An asparagine at the end of a helix sat within reach of two heavy-chain loops where an antibody Fv met its target, a mobile element protein. Every structure and outcome here was computed, and no measured affinity stands behind them.

Target: MRARRNKTVAQQCRYYGIENIYDYMVSVYINGNITPFREMYKELCTDAQRLFIDYIFDEVPRVYHQEIIRATI

Starting Fv: VH: QVQLVQSGAEVKKPGASVKVSCKGSGYRFTFYNIHWVRQAPGQRLEWIGEINPLFGNTKYNQKFKGRVTLTVDISASTAYMELSSLRSEDTAVYYCARLEFGFGGKSLAIWGQGTLVTVSS VL: DVVMTQSPLSLPVTPGEPASISCRSSQSLLDEDGYNQLNWYLQKPGQSPQLLIYGASNRASGVPDRFSGSGSGTDFTLKISRVEAEDVGVYYCMQSLQTPFTFGQGTKVEIK

Folding the sequences together gives this model.
């Protein structure tokens, strides 16, 4: 079943046809697509959103940390 | 250090194809779109297209009407631009550049060194 | 396509004097978030373009503070407060609002 909201990581991967949804979300932001980025974040369940924030701190260049986190509010 | 290194100069005849490579280093290759821009002698810069390395999706300047194909090899951190059915007016320096977005602005902040493609009979 | 128009196309300057370059777009460059998608580049002789200004007014890393950008919507200006010999080359504005990205004709800055 393809839910639009409250998705786990696995559901979001299926929804967009992507194996690494967090890499894709970061790429969407870094290439200037803020509105689609915000939508993809809001579609995740709370646990998946928390894991995305951890992923940012672990995998994304520091220069982007503050602005990406601000885009999630 | 973040770097884009392109393949060497090419001399081609009209009707041929050329494939220019652009190897990225010093960064996570899949996070950033690669853009291609050319400059004919004495002319302004002209955008050719872009590719997302993670998804492989592309956008092209319609001026080239299907003569350009952008691809990537993620394992080699390399982007490719192929231009077919070459004409003398395709003689130009071809650049790859990496898109960045920050403080609300999209920009081509990192450029390759350029690849001269000469098309002559 | 968005048409970008620069003036002047040639700008001879005396070292230490200010310089100003204008760029106009055929449509507004404000995006849906209120940011101007306008860049300025310098292409020194024999080199790749280098980014000077993004978002109309933000200096790129390593760019001296004598370079400043201003403007909004359709009218933009690059200023060099005190031109130095290393500033010679061709200056381009570029819009990054929509594809294809488009450049101005270029402004050749040279020492007179």
């Amino acid at each position: 079943m393809r839910a639009r909201r409250n998705k786990t990581v696995a559901q979001q991967c299926r929804y967009y046809g992507i194996e690494n949804i967090y890499d894709y979300m970061v790429s969407v932001y870094i290439n200037g697509n803020i509105t689609p980025f915000r939508e993809m974040y809001k579609e995740l369940c709370t646990d998946a959103q928390r894991l995305f924030i951890d992923y940012i701190f672990d995998e994304v260049p520091r220069v982007y940390h503050q602005e990406i986190i601000r885009a999630t509010i | 250090q973040v770097q884009l290194v392109q393949s060497g100069a090419e001399v081609k005849k009209p009707g041929a194809s050329v494939k220019v490579s652009c190897k990225g280093s010093g960064y996570r290759f899949t996070f950033y779109n690669i853009h291609w821009v050319r400059q004919a002698p004495g002319q302004r810069l002209e955008w050719i297209g872009e590719i997302n390395p993670l998804f492989g999706n592309t956008k092209y300047n319609q001026k080239f009407k299907g003569r350009v194909t952008l691809t990537v090899d993620i394992s080699a951190s390399t982007a490719y631009m192929e231009l077919s059915s070459l004409r003398s007016e395709d003689t130009a320096v071809y650049y790859c550049a990496r898109l960045e977005f920050g403080f609300g602005g999209k920009s081509l902040a990192i450029w390759g060194q350029g690849t001269l493609v000469t098309v002559s009979s | 396509d968005v048409v970008m128009t620069q003036s002047p196309l040639s700008l001879p300057v005396t070292p230490g004097e200010p310089a100003s370059i204008s760029c106009r777009s055929s449509q507004s460059l404000l995006d849906e978030d209120g940011y101007n998608q306008l860049n300025w580049y310098l292409q020194k002789p024999g080199q790749s373009p280098q980014l000077l200004i993004y978002g109309a007014s933000n200096r790129a890393s390593g760019v001296p503070d004598r370079f400043s950008g201003s403007g909004s919507g359709t009218d933009f200006t690059l200023k060099i407060s005190r031109v130095e010999a290393e500033d010679v080359g061709v200056y381009y504005c570029m819009q990054s609002l929509q594809t294809p990205f488009t450049f101005g004709q270029g402004t050749k800055v040279e020492i007179k």

Binder residues carry H: (heavy) or L: (light), and target residues have no prefix. Numbering is sequential along each chain, not an antibody scheme.

That asparagine, Asn31, hydrogen-bonded to CDR-H1 and touched CDR-H3, while aromatic rings from both loops gathered around neighbouring Ile30. CDR-H2 lay along Asp23, Tyr24 and Ser27, and CDR-L1 made polar contacts with Thr35 and Arg38. Each round made replacements in the incumbent, the best design so far.

## Round 1: H:Phe101 and H:Lys106

H:p.Phe101Ile + H:p.Lys106Val changed CDR-H3. The phenylalanine had lain against Tyr29, Ile30, Gly32 and Ile34, sharing a backbone hydrogen bond with Ile30, and the lysine had touched Gly32. With this pair, the binder was predicted to grip far worse. It could not be placed reliably on the target, so there were no new contacts to interpret and neither replacement could be singled out.

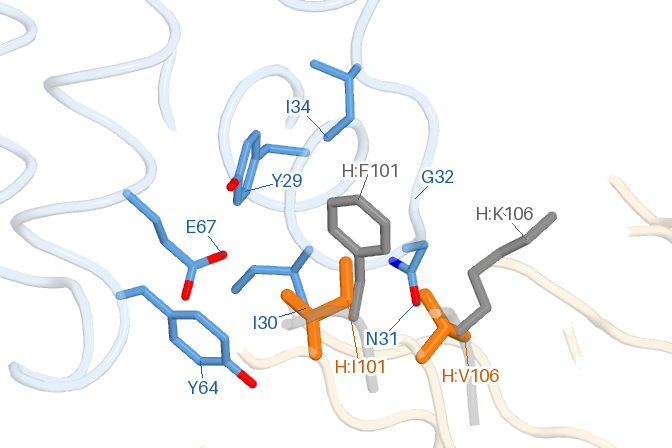
H:p.Phe101Ile + H:p.Lys106Val near Tyr29, Ile30, Gly32 and Ile34, with old side chains gray, new ones orange and target residues blue. Dashes in these pictures mark polar contacts in a single prediction; the description keeps to bonds found in a majority of the models.

## Round 2: H:Phe31

H:p.Phe31Ile replaced a CDR-H1 ring that spanned Asp23, Val26, Ile30, Val60 and Pro61. The replacement reduced predicted binding. Of those partners isoleucine kept only Ile30, and H:Arg28 lost its salt bridge to Glu59. The shorter, branched side chain apparently could not reach across this largely nonpolar patch.

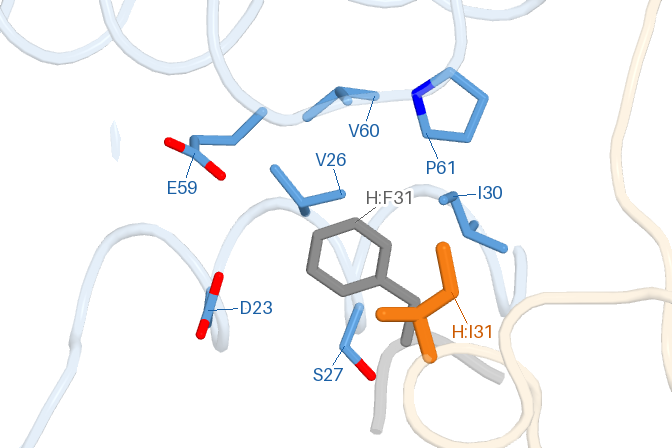
H:p.Phe31Ile among Val26, Ile30, Val60 and Pro61.

## Round 3: H:Gly102

H:p.Gly102Leu added a side chain where CDR-H3 had only grazed Glu67. Computed binding rose sharply, and this design became the incumbent. Leucine settled against Val63 and Tyr64, probably burying nonpolar helix surface that glycine had left uncovered.

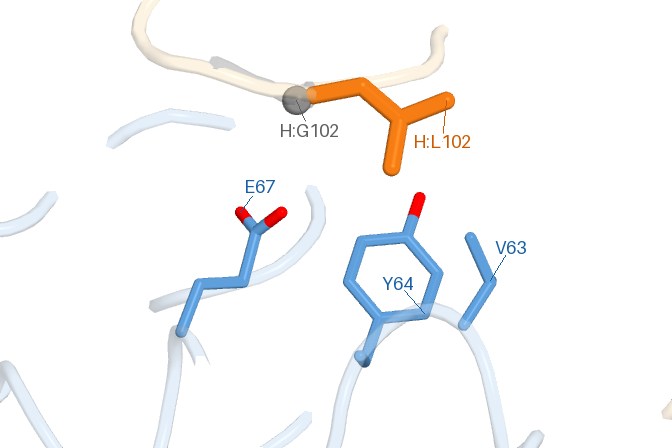
H:p.Gly102Leu beside Val63, Tyr64 and Glu67.

## Round 4: L:Asp33

L:p.Asp33Lys reversed a CDR-L1 charge. The aspartate had paired with Arg38 at the start, but in the incumbent it merely brushed Ile34. The variant was predicted to bind about as well as the incumbent and was not kept. Lysine brought a like charge near Arg38 at little apparent cost, suggesting a tolerant edge of the interface.

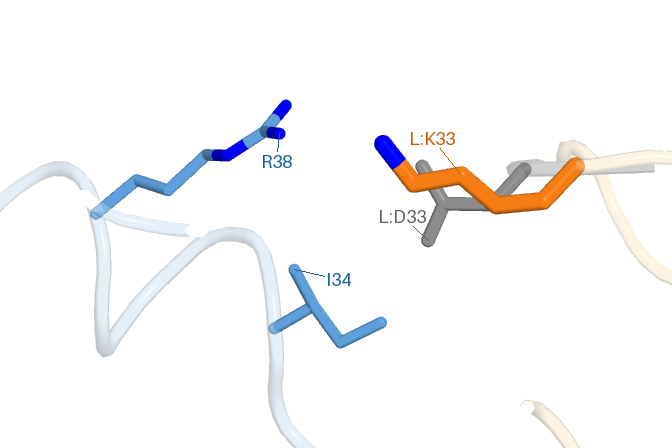
L:p.Asp33Lys with Ile34 and Arg38.

## Round 5: H:Tyr32 and H:Phe55

H:p.Tyr32Ser + H:p.Phe55Tyr altered a CDR-H1 ring resting on Ile30 and Tyr64 and a CDR-H2 ring resting on Ile18. The computed verdict was a worse binder. Serine scarcely reached Ile30 and Asn31, whereas the new tyrosine touched both Ile18 and Tyr24. Lost packing at H:32 seemed the likelier cause, though it was not tested alone.

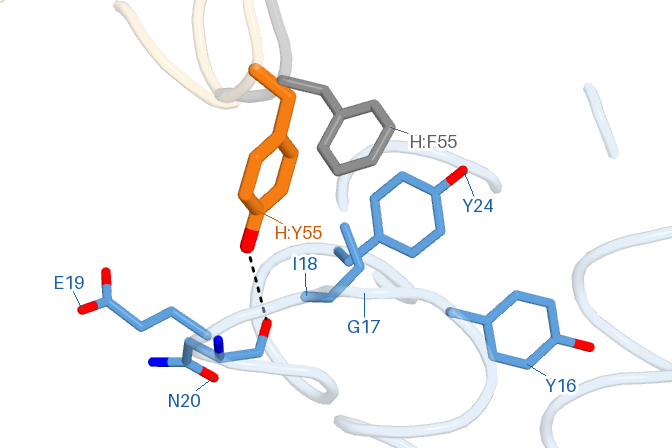
H:p.Phe55Tyr near Ile18 and Tyr24.

## Round 6: H:Phe55 and H:Leu102

H:p.Phe55His + H:p.Leu102Gly exchanged the ring on Ile18 and removed the leucine from Val63 and Tyr64. With both changes, the modelled grip weakened. Histidine contacted Ile18 and Tyr24, and the H:Phe31 backbone gained a hydrogen bond to Ser27, but glycine again only skimmed Glu67. Given round 3, the missing leucine probably explained the loss, leaving histidine's own effect unknown.

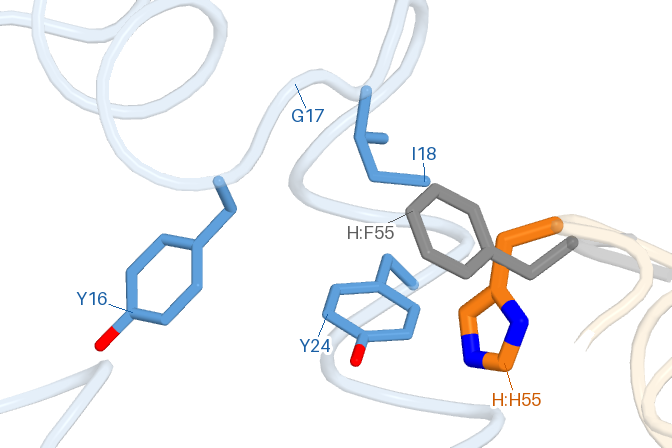
H:p.Phe55His with Tyr16, Gly17, Ile18 and Tyr24.

## Round 7: H:Phe31 and L:Asp33

H:p.Phe31Val + L:p.Asp33Met replaced the ring stretching from Val26 to Pro61 and the aspartate just touching Ile34. Together they greatly reduced predicted binding. Methionine leaned on Ile34, but valine retained only Ile30. The resemblance to round 2 pointed to the vacated ring site, although methionine could have contributed.

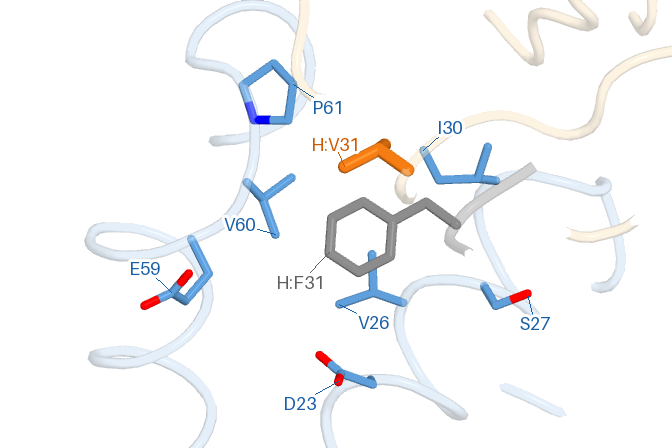
H:p.Phe31Val among Val26, Ile30, Val60 and Pro61.

## Round 8: H:Phe31 and H:Phe101

H:p.Phe31Val + H:p.Phe101Tyr changed that same CDR-H1 ring and the CDR-H3 ring on Tyr29, Ile30, Gly32 and Ile34. Computed binding dropped steeply. Tyrosine preserved its predecessor's contacts and added a backbone hydrogen bond to Tyr64. Valine touched Ser27 and Ile30 and made backbone hydrogen bonds, but gave up Asp23, Val26, Val60 and Pro61. That made valine the likelier cause, without showing that the added hydroxyl was harmless.

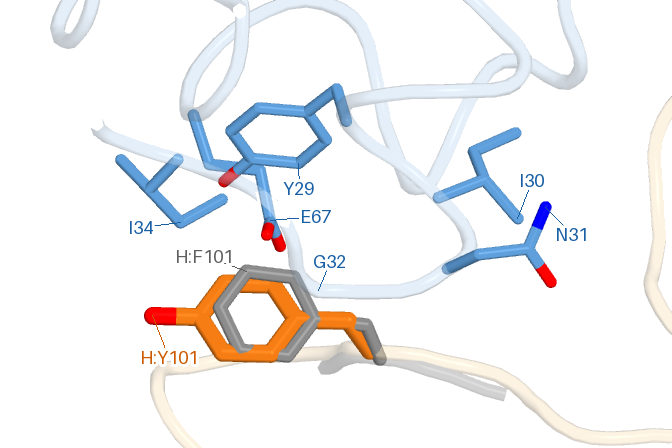
H:p.Phe101Tyr beside Tyr29, Ile30, Gly32 and Ile34.

## Round 9: H:Asn33 and H:Lys106

H:p.Asn33Ser + H:p.Lys106His replaced the CDR-H1 asparagine that both pressed against and hydrogen-bonded to Asn31, along with the lysine on Gly32. The prediction put this variant far below the incumbent. Serine kept the hydrogen bonds but not the packing, and H:Phe31 lost its backbone bond to Asn31. Histidine stayed on Gly32 and bonded to the Asn31 backbone. A looser fit around Asn31 was a plausible reason, with neither replacement isolated.

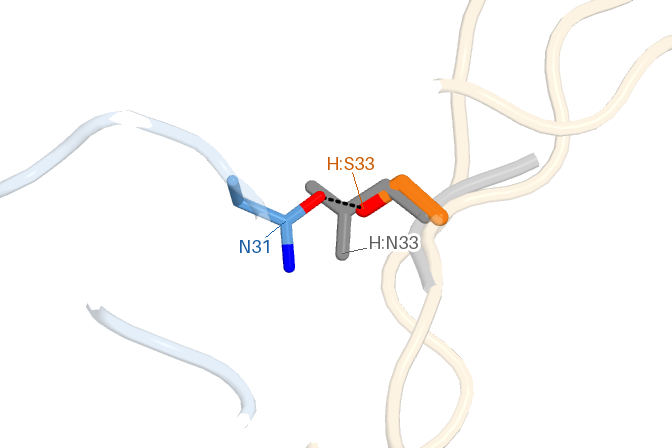
H:p.Asn33Ser facing Asn31.

## Round 10: H:Arg28 and H:Phe31

H:p.Arg28His + H:p.Phe31Tyr changed the CDR-H1 arginine salt-bridged to Asp23 and Glu59 and the nearby ring on Val26, Ile30 and Val60. The result was a worse binder by prediction. Tyrosine held the ring's contacts and added hydrogen bonds to Tyr55 and, through its backbone, Ser27. Histidine hardly reached Asp23. Being shorter and mostly uncharged, it probably could not stand in for arginine, though the two effects were not separated.

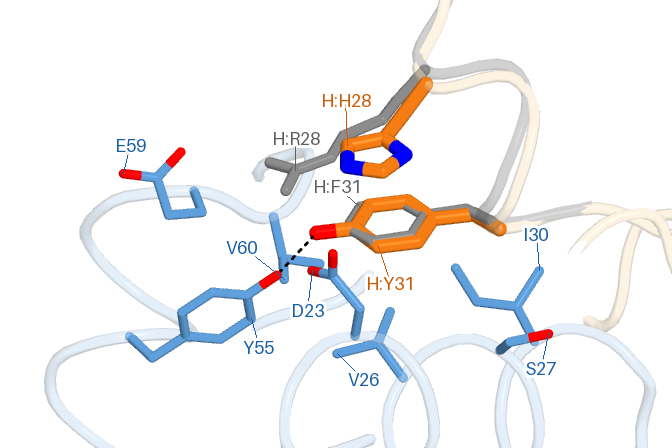
H:p.Arg28His + H:p.Phe31Tyr near Asp23, Ile30, Tyr55 and Glu59.

## Round 11: H:Phe101

H:p.Phe101Val shrank the side chain covering Tyr29, Ile30, Gly32 and Ile34. With valine, the predicted grip was far worse. The backbone bond to Ile30 survived, another formed to Tyr64, and valine touched Ile30, Asn31 and Gly32. It missed Tyr29 and Ile34, suggesting that the ring's reach mattered even with the backbone anchored.

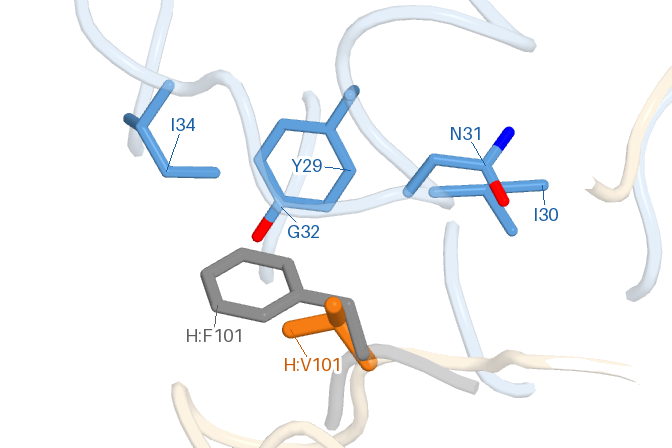
H:p.Phe101Val with Tyr29, Ile30, Asn31, Gly32 and Ile34.

## Round 12: H:Leu99

H:p.Leu99His put a polar ring where a CDR-H3 leucine met Asn31. It left predicted binding essentially unaltered, and the incumbent stayed. Histidine still lay against Asn31. H:Glu100 gained a hydrogen bond to Tyr64 while H:Phe101 lost its backbone bond to Ile30, changes that may have cancelled.

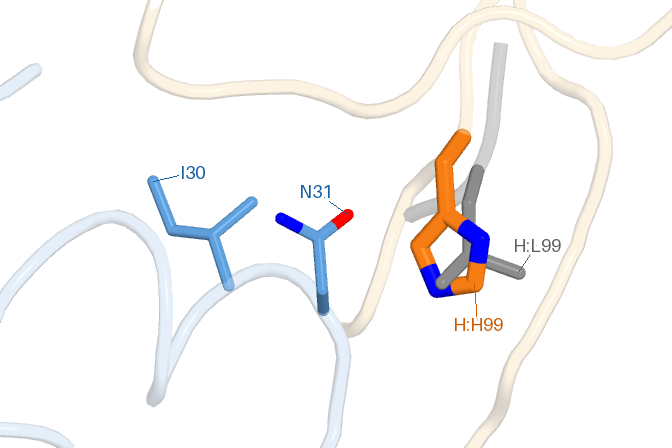
H:p.Leu99His beside Ile30 and Asn31.

## Round 13: H:Arg28 and H:Asn33

H:p.Arg28Leu + H:p.Asn33Asp replaced the arginine bridging Asp23 and Glu59 and the asparagine holding Asn31. Modelled binding fell a long way. Aspartate reproduced the Asn31 contacts, while leucine only brushed Glu59 and Pro61. The lost salt bridges offered the simplest explanation, but a new charge in the close quarters around Asn31 could also have been costly.

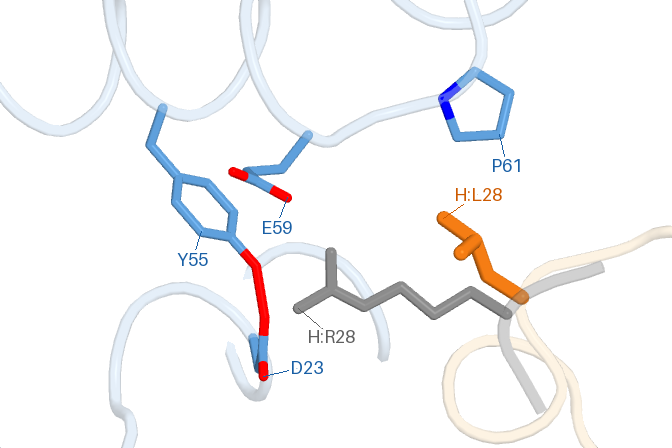
H:p.Arg28Leu near Asp23, Tyr55, Glu59 and Pro61.

## Round 14: H:Leu99

H:p.Leu99Phe enlarged the leucine resting on Asn31. This variant was predicted to bind better than the incumbent and took its place. Phenylalanine had the same partner, so the contacts alone did not explain the gain. It may have filled the space more fully than leucine or the smaller, polar histidine ring.

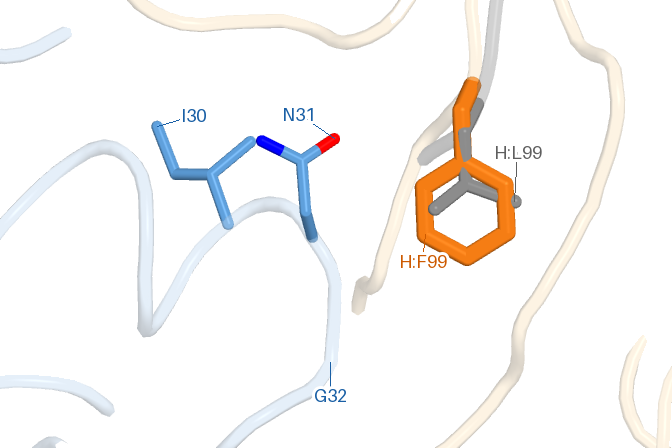
H:p.Leu99Phe with Ile30, Asn31 and Gly32.

## Round 15: H:Asn52

H:p.Asn52Thr replaced a CDR-H2 residue hydrogen-bonded to Ser27. The change was computed to be roughly neutral and was not carried forward. Threonine made only glancing contact with Ser27, implying that the bond had contributed little.

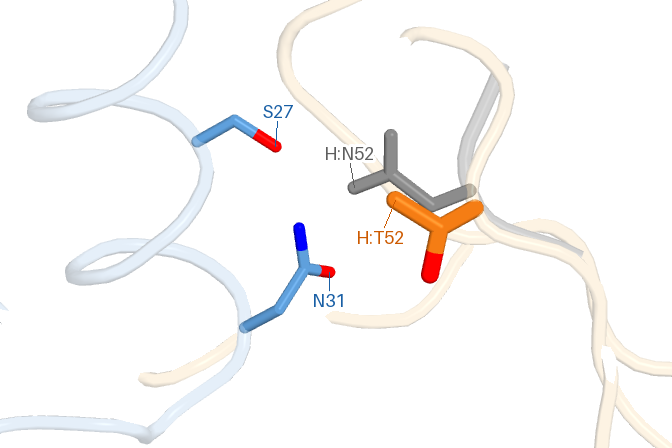
H:p.Asn52Thr near Ser27 and Asn31.

## Round 16: H:Phe55 and H:Gly105

H:p.Phe55Leu + H:p.Gly105Val changed the ring on Ile18 and a CDR-H3 glycine with no persistent target contact. With this pair, the binder was predicted to grip better, and it became the incumbent. Leucine lay on Tyr24 instead of Ile18, while valine found no lasting partner on the target. Either the shifted packing or a stiffer CDR-H3 could have been responsible.

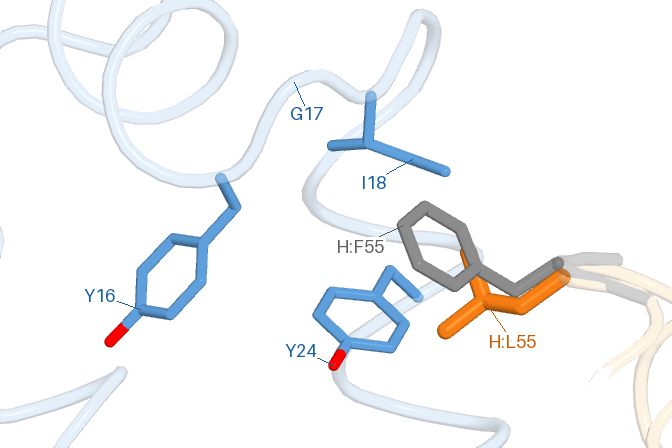
H:p.Phe55Leu beside Ile18 and Tyr24.

## The resulting design

The round 16 design was the best overall, predicted to bind far better than the start through a confidently modelled interface. It carried H:p.Phe55Leu + H:p.Leu99Phe + H:p.Gly102Leu + H:p.Gly105Val.

Final Fv: VH: QVQLVQSGAEVKKPGASVKVSCKGSGYRFTFYNIHWVRQAPGQRLEWIGEINPLLGNTKYNQKFKGRVTLTVDISASTAYMELSSLRSEDTAVYYCARFEFLFGVKSLAIWGQGTLVTVSS VL: DVVMTQSPLSLPVTPGEPASISCRSSQSLLDEDGYNQLNWYLQKPGQSPQLLIYGASNRASGVPDRFSGSGSGTDFTLKISRVEAEDVGVYYCMQSLQTPFTFGQGTKVEIK

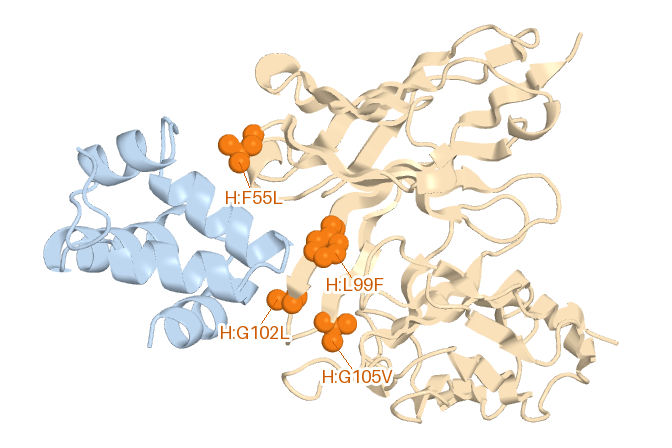
The final complex, with the target pale blue, the binder pale orange and side chains that differ from the start as orange spheres.

The predictions favored a heavy-chain interface with broad nonpolar packing around Ile30 and Asn31. That meant an aromatic ring at H:31 reaching Val26, Val60 and Pro61, and another at H:101 reaching Tyr29 and Ile34. Leucine at H:102, covering Val63 and Tyr64, gave the largest computed gain, and phenylalanine at H:99 added to it.

On the weaker evidence of paired replacements, they also favored arginine at H:28 between Asp23 and Glu59, tyrosine at H:32, asparagine at H:33 against Asn31, and leucine at H:55 together with valine at H:105. H:52 and L:33 each tolerated the replacement tried there alone. The changes to avoid were giving up the H:28 charge, returning H:102 to glycine and, most clearly, trading the rings at H:31 or H:101 for short, branched side chains.